# Designing a Nanobody Against an Actinomycete VOC Domain Protein

The starting design was a nanobody of 114 residues that could not be placed reliably anywhere on its target, a VOC domain-containing protein from Actinomycetes. All structures and binding outcomes here were predicted, and none was confirmed by experiment.

Target sequence: MTIFSKTSDRPGAKMVIMSDEQFLSVTPYLRYPDGDAAVEWLIRVLGFGPARVSRDGDGHWYEGDIAVGSARIAIGGGLTRPRSGYLIIGVPDADAVYRRIRDAGVEVDEPQDKPYGPRTVSVTDPWGTTWDFWQGEADY

Starting design: QVQLVESGGGLVQVGGSLRLSCVVSGSFGSFNIMGWYRQAPGKRREMVADIGRFGITKYAGSVKGRFTISRDNAKKTSYLQMNNVKPEDTGVYYCRLLSDPDYWGQGTQVTVSS

The predicted pose of the binder on its target:
Amino acid sequence: MTIFSKTSDRPGAKMVIMSDEQFLSVTPYLRYPDGDAAVEWLIRVLGFGPARVSRDGDGHWYEGDIAVGSARIAIGGGLTRPRSGYLIIGVPDADAVYRRIRDAGVEVDEPQDKPYGPRTVSVTDPWGTTWDFWQGEADY
Amino acid sequence: QVQLVESGGGLVQVGGSLRLSCVVSGSFGSFNIMGWYRQAPGKRREMVADIGRFGITKYAGSVKGRFTISRDNAKKTSYLQMNNVKPEDTGVYYCRLLSDPDYWGQGTQVTVSS
């Protein structure tokens, strides 16, 4: 399959195997030791949601997901090894995110204007995933 | 409203293989667990395997390494691939949909013979 871009932003031909169906979506899948605790924290501190949870026949956590704007993040339980994750979340107002995190009682540094373009605020959840909220995009 | 129909049961020789299928019809919540349970005569119904929407699986210890559960969400179907079957695998196999409420199939007989 061949794509020939004729957009006003750039001249040239582009060879793409399956251009308009090449990639349809991405869904992060994050595992936590306790999915219920993770969902509670993400809702309370970061303002994500709503969440959905499936449970096994004994009522224990099986799988979950949580809305972040128009996207969803899959949430798994039973993390047995430490891990780090890093997610960049686009937001219209980094200072509002900062205030929400501070109002939830969570330690967070003040937002910073980055030399590469965005105003950012970053927080690491109790289980090692860093959530980096960007107002604006990186300069090229 | 929700119905579960198993297929693929029957007679299988010790050490052989069999594949069970469960097709779910009707309207049910997409965030669910599909499972397979079995019951030998005079015994309690026991979990064999289950699989969540994202593909997380759990197995009974007695079948781990021999059985594989899978699901096709578009076809609303779960599969149980039974390999290297043993006489103790004989029983009625039921599919289950854990979706609050739970739903059960009618069961399909699996008989392992020498």
């Amino acid at each position: 399959m061949t794509i020939f871009s004729k957009t006003s932003d750039r001249p040239g031909a582009k060879m793409v195997i399956m251009s308009d169906e090449q990639f349809l979506s991405v869904t992060p899948y994050l595992r936590y030791p306790d999915g219920d605790a993770a969902v509670e924290w993400l809702i309370r501190v970061l303002g994500f949601g709503p969440a959905r949870v499936s449970r096994d026949g004994d009522g224990h956590w099986y799988e979950g997901d949580i809305a972040v704007g128009s996207a969803r993040i899959a949430i798994g339980g039973g993390l047995t090894r430490p891990r780090s994750g890093y997610l960049i979340i686009g937001v219209p107002d980094a200072d509002a995110v900062y205030r929400r995190i501070r109002d939830a009682g969570v330690e967070v540094d003040e937002p910073q204007d980055k030399p590469y373009g965005p105003r950012t605020v970053s927080v690491t959840d109790p289980w090692g995933t860093t959530w980096d909220f960007w107002q604006g995009e990186a300069d090229y | 409203q929700v119905q579960l129909v198993e297929s693929g049961g029957g007679l299988v020789q010790v050490g052989g293989s069999l594949r069970l299928s469960c097709v779910v019809s009707g309207s049910f919540g997409s965030f669910n667990i599909m499972g397979w349970y079995r019951q030998a005569p005079g015994k309690r119904r026991e979990m064999v395997a289950d699989i969540g929407r994202f593909g997380i699986t759990k197995y009974a210890g007695s079948v781990k390494g021999r059985f594989t559960i899978s699901r096709d969400n578009a076809k609303k179907t779960s599969y149980l691939q039974m390999n290297n079957v043993k006489p103790e695998d004989t029983g009625v196999y039921y599919c289950r949909l854990l979706s609050d409420p739970d739903y059960w199939g009618q069961g399909t007989q699996v008989t392992v013979s020498s």

Residues are numbered sequentially along each chain, without an antibody numbering scheme. Each round altered the template, the best design so far, and was judged against it.

## Round 1: I33V

In silico, I33V raised affinity for the target. With this shorter CDR1 side chain, the binder settled into a defined pose in which V33 rested against target Y62. Valine may have fitted better beside the ring, although there was no reliable earlier pose for comparison. The variant became the template.

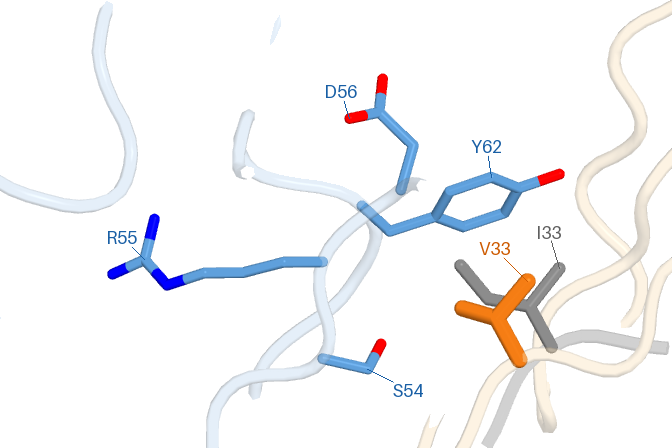
I33V is shown with target S54, R55, D56 and Y62, with the old side chain in gray, the new one in orange and target residues in blue. The close-ups each come from a single predicted structure, whose polar contacts are dashed; the description keeps to bonds found in a majority of the models.

## Round 2: I51V, R53Y and F54Y

Here I51V, R53Y and F54Y, all in CDR2, were examined, and predicted binding was enhanced. Binder Y54 kept phenylalanine's contacts with target E63 and A74, reached T27 and D65, and hydrogen bonded to D65, a carboxylate well suited to a tyrosine hydroxyl. Binder positions 53 and 54 retained their backbone hydrogen bonds to target E63.

The binder gave up hydrogen bonds from positions 50 and 51 to target Y62, and from I56 to target E63. The gain could not be assigned to any one substitution, and all three were carried forward.

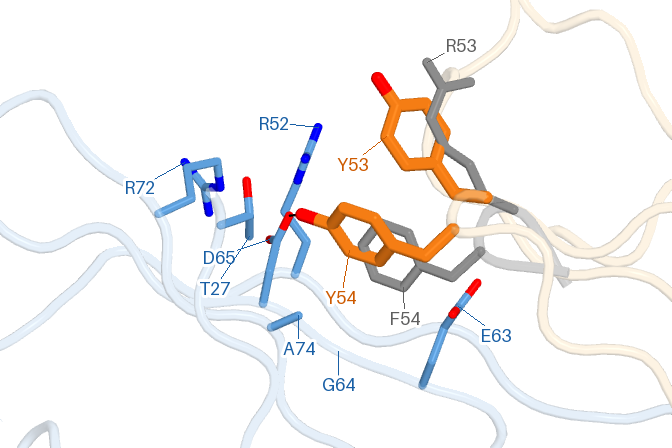
F54Y and R53Y are shown with target T27, E63, D65 and A74.

## Round 3: F31D

When it came to F31D, modelled binding got far worse. F31, in CDR1, had lain across the target strands carrying R52, V53, S54 and E63, G64, D65. Aspartate touched only R52. A small, charged group probably could not replace the broad ring, especially near the target's acidic side chains. New contacts from binder S30 to target R52 and binder Y54 to target Y29 did not compensate, and the template kept F31.

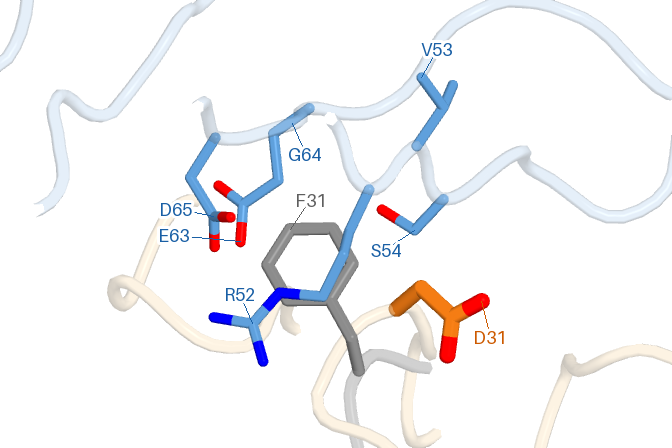
F31D is shown with target R52 to S54 and E63 to D65.

## Round 4: F31Y and K58N

The variant carrying F31Y and K58N showed a loss in predicted affinity. Binder Y31 hydrogen bonded to the backbone of target E63 and G64 but lost contact with D65. In CDR2, K58 had formed a salt bridge with target D56 and leaned on target Y62, whereas neutral N58 only hydrogen bonded to Y62. That tyrosine also gained a hydrogen bond from binder D50 and lost its packing with binder I56. Either substitution could have been responsible, and neither was kept.

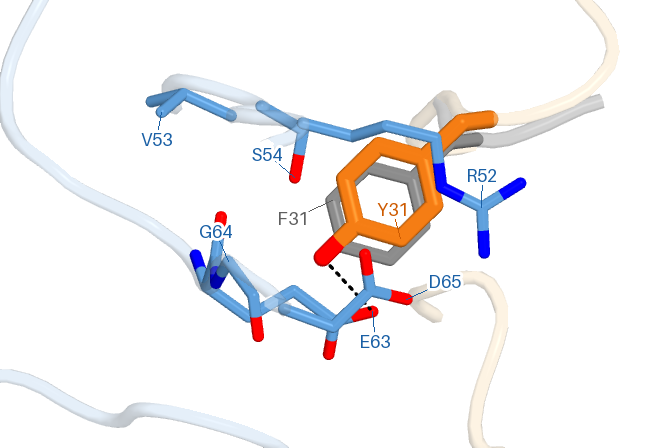
F31Y is shown with target R52 to S54 and E63 to D65.

## Round 5: V33M and D50F

V33M and D50F together made the nanobody bind worse in the model. The longer M33 reached target S54 and D56 as well as Y62. In CDR2, however, F50 only grazed target Y62, losing aspartate's packing and backbone hydrogen bond. Binder K58 also came away from target D56 and Y62, and binder L98 from D56, suggesting that the added bulk displaced neighbors. The template stood.

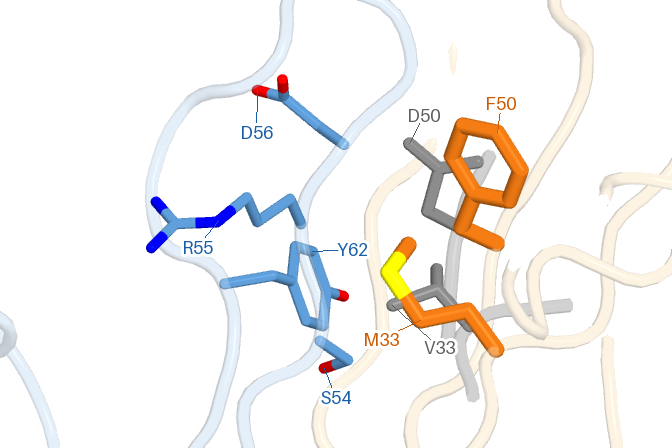
V33M and D50F are shown with target S54, R55, D56 and Y62.

## Round 6: Y53F and I56M

For Y53F and I56M, the computed change in binding was negligible. Binder position 53 held target E63 through a backbone hydrogen bond, which needed no hydroxyl. Nearby in CDR2, M56 gave up isoleucine's contact with target Y29, stayed on Y62, and added packing and a backbone hydrogen bond with E63. Binder D50 gained a hydrogen bond to target Y62. The exchanges apparently balanced, and neither substitution was adopted.

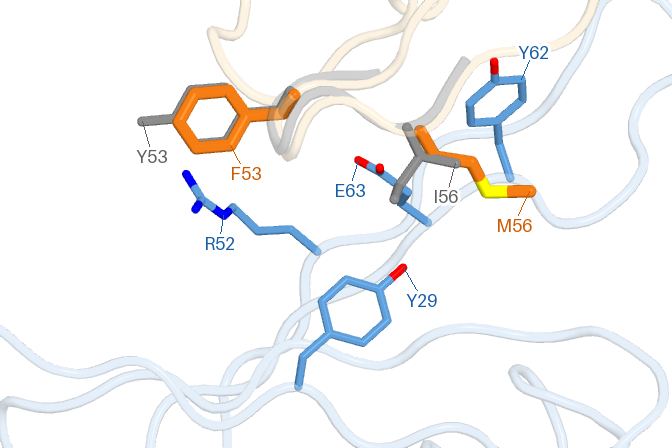
I56M and Y53F are shown with target Y29, R52, Y62 and E63.

## Round 7: I56M and L98Y

In silico, I56M with L98Y left affinity about the same. Binder M56 again traded target Y29 for E63, and binder D50 again gained its bond to target Y62. In CDR3, L98 had touched the target loop at D56, and the larger tyrosine extended to G57. The extra contact brought no evident benefit, so the template was unchanged.

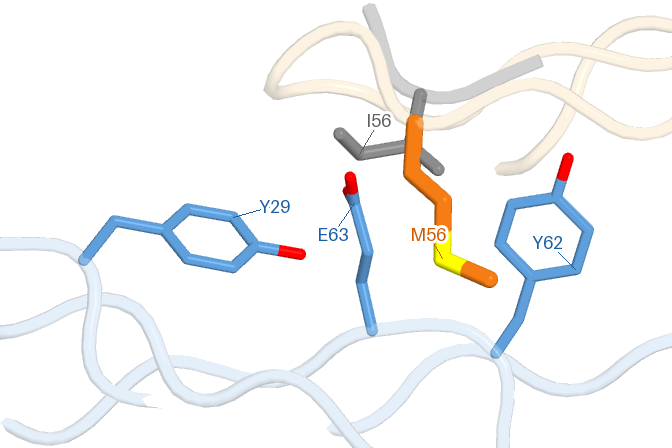
I56M is shown with target Y29, Y62 and E63.

## Round 8: G55I and L98Y

Here G55I was examined with L98Y, and predicted binding was essentially unaffected. G55, in CDR2, had made no lasting contact, whereas I55 lay against target Y29 and formed a backbone hydrogen bond to E63. Binder Y98 again covered target D56 and G57, while binder D50, Y54 and I56 gained contacts with target Y62, Y29 and E63, respectively. These additions did not explain the flat result. The pair was set aside.

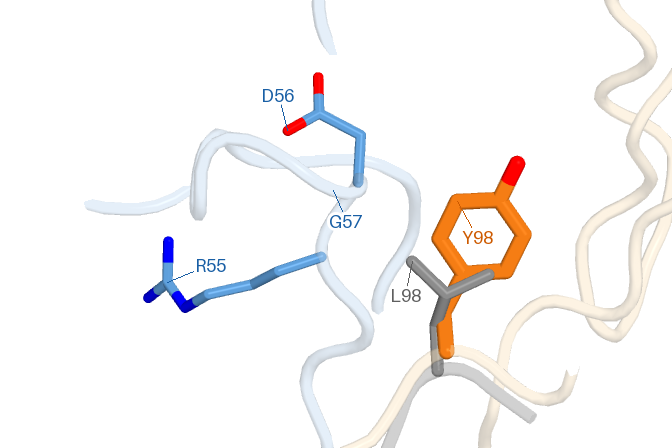
L98Y is shown with target R55, D56 and G57.

## Round 9: F31Y, I56E and T57I

With F31Y, I56E and T57I, modelled binding got worse. Binder Y31 again exchanged contact with target D65 for bonds to the target backbone. Binder E56 replaced nonpolar packing on target Y29 with a hydrogen bond, and added a salt bridge to target R31 and a backbone bond to E63. Binder position 57 stayed marginal, and binder Y54 reached target Y29. The new polar contacts did not yield a net gain, and all three substitutions were dropped.

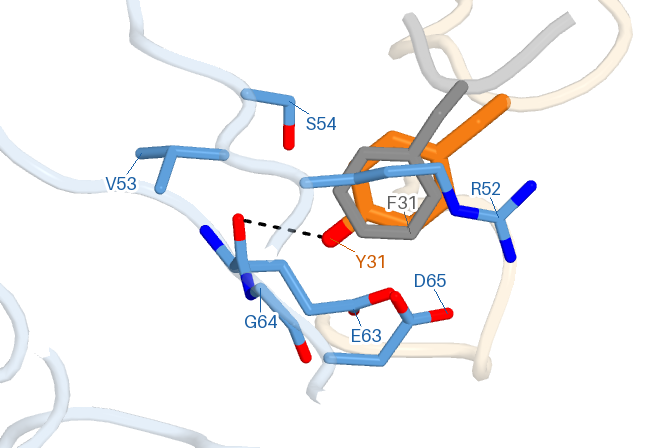
F31Y is shown with target R52 to S54 and E63 to D65.

## Round 10: F31Y

The variant with F31Y alone showed a large loss in predicted affinity. As before, the tyrosine bonded to the backbone of target E63 and G64 and lost D65, while binder I56 stopped packing against target Y62. The hydroxyl may have shifted a closely fitted ring, or cost more to bury than its bonds repaid. This made F31Y a likely contributor in rounds 4 and 9, though why those losses were smaller was unclear. F31 stayed.

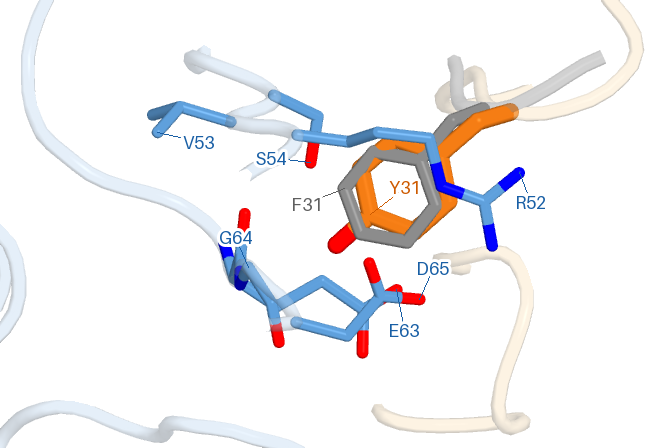
F31Y is shown with target R52 to S54 and E63 to D65.

## Round 11: V33P, Y54F and K58R

V33P, Y54F and K58R made the nanobody a weaker predicted binder. P33 touched target S54 as well as Y62, and R58 preserved the salt bridge to target D56. F54, lacking the hydroxyl, lost the hydrogen bond to target D65 and the contact with T27. That loss or proline's constraint on CDR1 may have outweighed new bonds from binder D50 and I56 to target Y62 and E63. The template was retained.

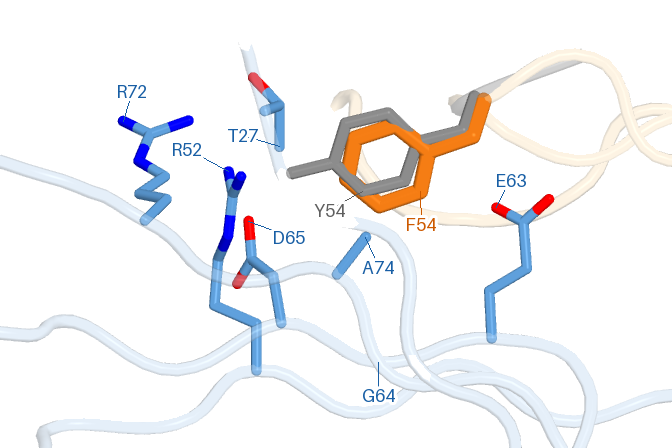
Y54F is shown with target T27, E63, D65 and A74.

## Round 12: I56M

For I56M alone, there was no appreciable change in computed binding. The flexible methionine once more left target Y29 and engaged E63, and binder D50 added its bond to target Y62. This supported the even exchange inferred earlier, and the template kept I56.

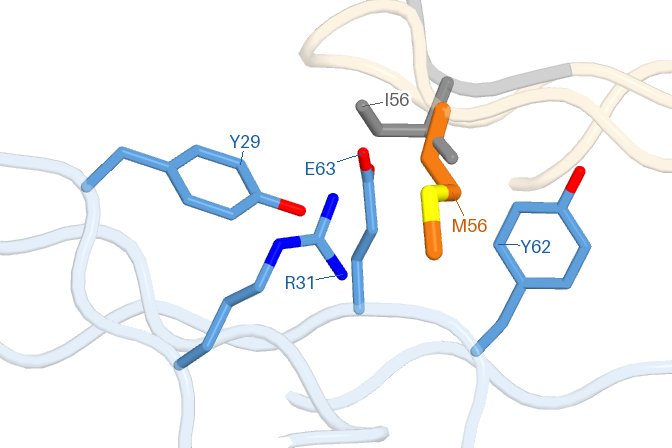
I56M is shown with target Y29, R31, Y62 and E63.

## Round 13: G55I and I56M

In silico, G55I with I56M raised affinity. Binder M56 shifted from target Y29 to E63 as before, but now binder I55 and Y54 covered Y29. I55 also made a backbone hydrogen bond to target E63, and binder D50 gained its bond to target Y62.

Comparison with round 12 showed that G55I helped when methionine was present, although it had brought no gain alongside L98Y. The two neighbors were probably complementary, with isoleucine occupying the aromatic surface that methionine vacated. This variant became the template.

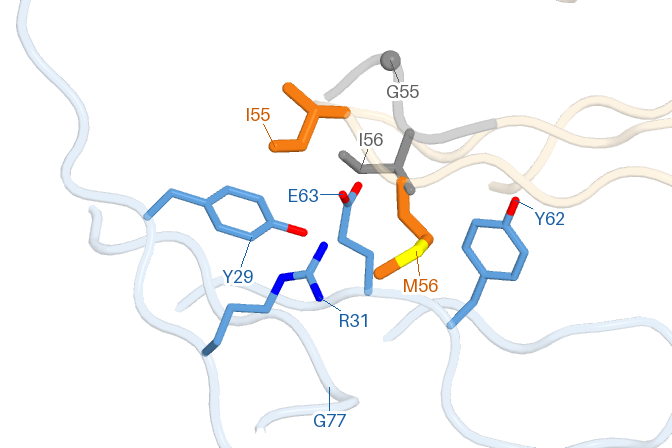
I56M and G55I are shown with target Y29, R31, Y62 and E63.

## Round 14: Y54R

Here Y54R was examined, and predicted binding was diminished. Arginine formed a salt bridge with target D65 and kept the backbone bond to E63, but lost the ring's packing against target T27, Y29, E63, D65 and A74. It also brought positive charge close to target R52. Lost packing and repulsion probably outweighed the salt bridge, and Y54 was kept.

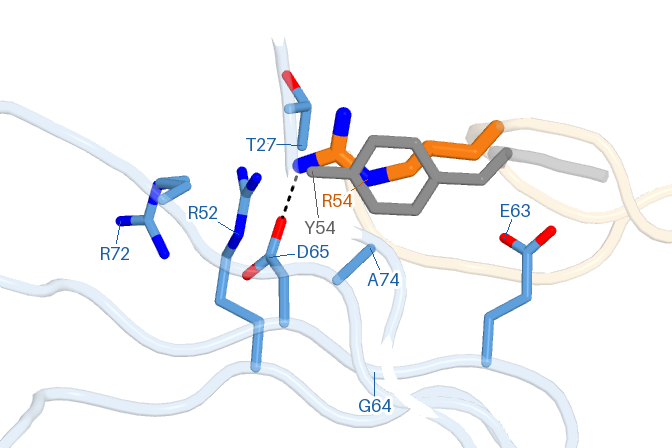
Y54R is shown with target T27, R52, E63, D65 and A74.

## Round 15: R96W

When it came to R96W, modelled binding got worse. R96, in CDR3, had only brushed target G57, and tryptophan made no persistent contact. So small a difference at the interface did not explain the loss. The template kept arginine.

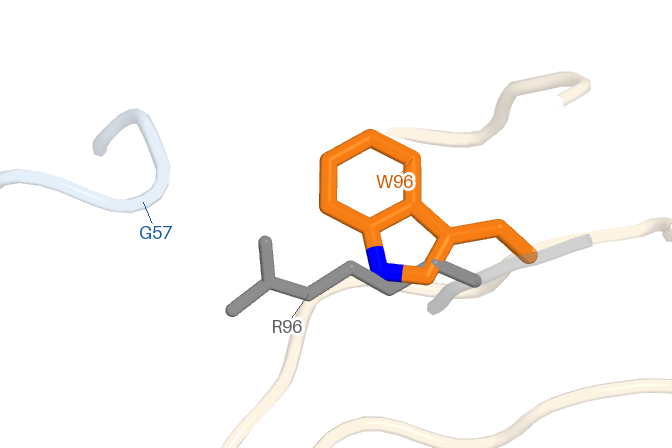
R96W is shown with target G57.

## Round 16: G52P and Y53N

The variant carrying G52P and Y53N showed a large loss in predicted affinity. Binder P52 pressed on target Y62, which glycine had scarcely met, and binder L98 reached Y62 too. N53 added packing against target E63. However, backbone hydrogen bonds disappeared from binder D50 and V51 to target Y62, and from binder I55 to target E63. Rigid proline may have distorted CDR2, although its effect was not separated from that of Y53N. Neither was kept.

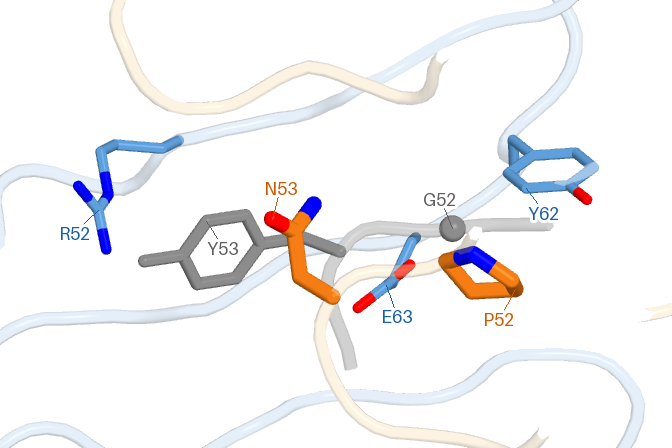
Y53N and G52P are shown with target R52, Y62 and E63.

## The final design

The best design came from round 13 and carried I33V, I51V, R53Y, F54Y, G55I and I56M. It was predicted to bind far better than the starting design, with moderate confidence in its interface.

Final design: QVQLVESGGGLVQVGGSLRLSCVVSGSFGSFNVMGWYRQAPGKRREMVADVGYYIMTKYAGSVKGRFTISRDNAKKTSYLQMNNVKPEDTGVYYCRLLSDPDYWGQGTQVTVSS

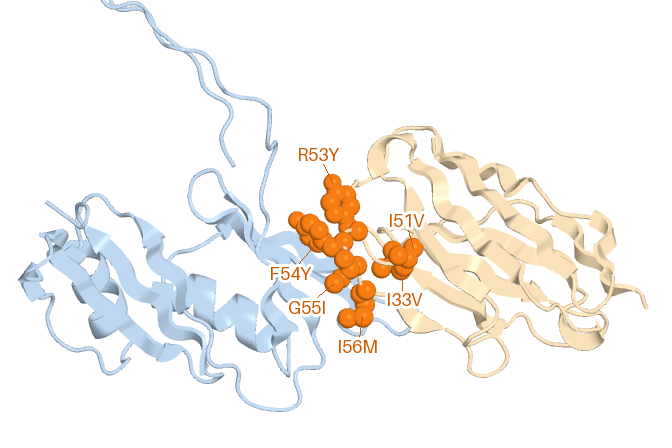
The whole complex is shown with the target in pale blue, the binder in pale orange and side chains that differ from the start as orange spheres.

## What this target wants from a binder

The predictions favored a CDR2 held to target Y62 and E63 by backbone hydrogen bonds from binder positions 50, 51 and 53 to 56. Around it, they favored phenylalanine at binder position 31 to span the target strands, and compact valine at 33 against target Y62. Tyrosine at 54 supplied both packing and a hydrogen bond to target D65, while isoleucine at 55 paired with methionine at 56 to cover target Y29, Y62 and E63. Binder K58 and L98 met target D56 with a positive charge and a nonpolar surface.

The predictions disfavored aspartate or tyrosine at binder position 31, arginine at 54 and tryptophan at 96. Combinations that put bulk at 33 and 50, or proline at 33 or 52, also fared poorly. Overall, they favored preserving aromatic packing and backbone pairing over adding polar contacts at their expense.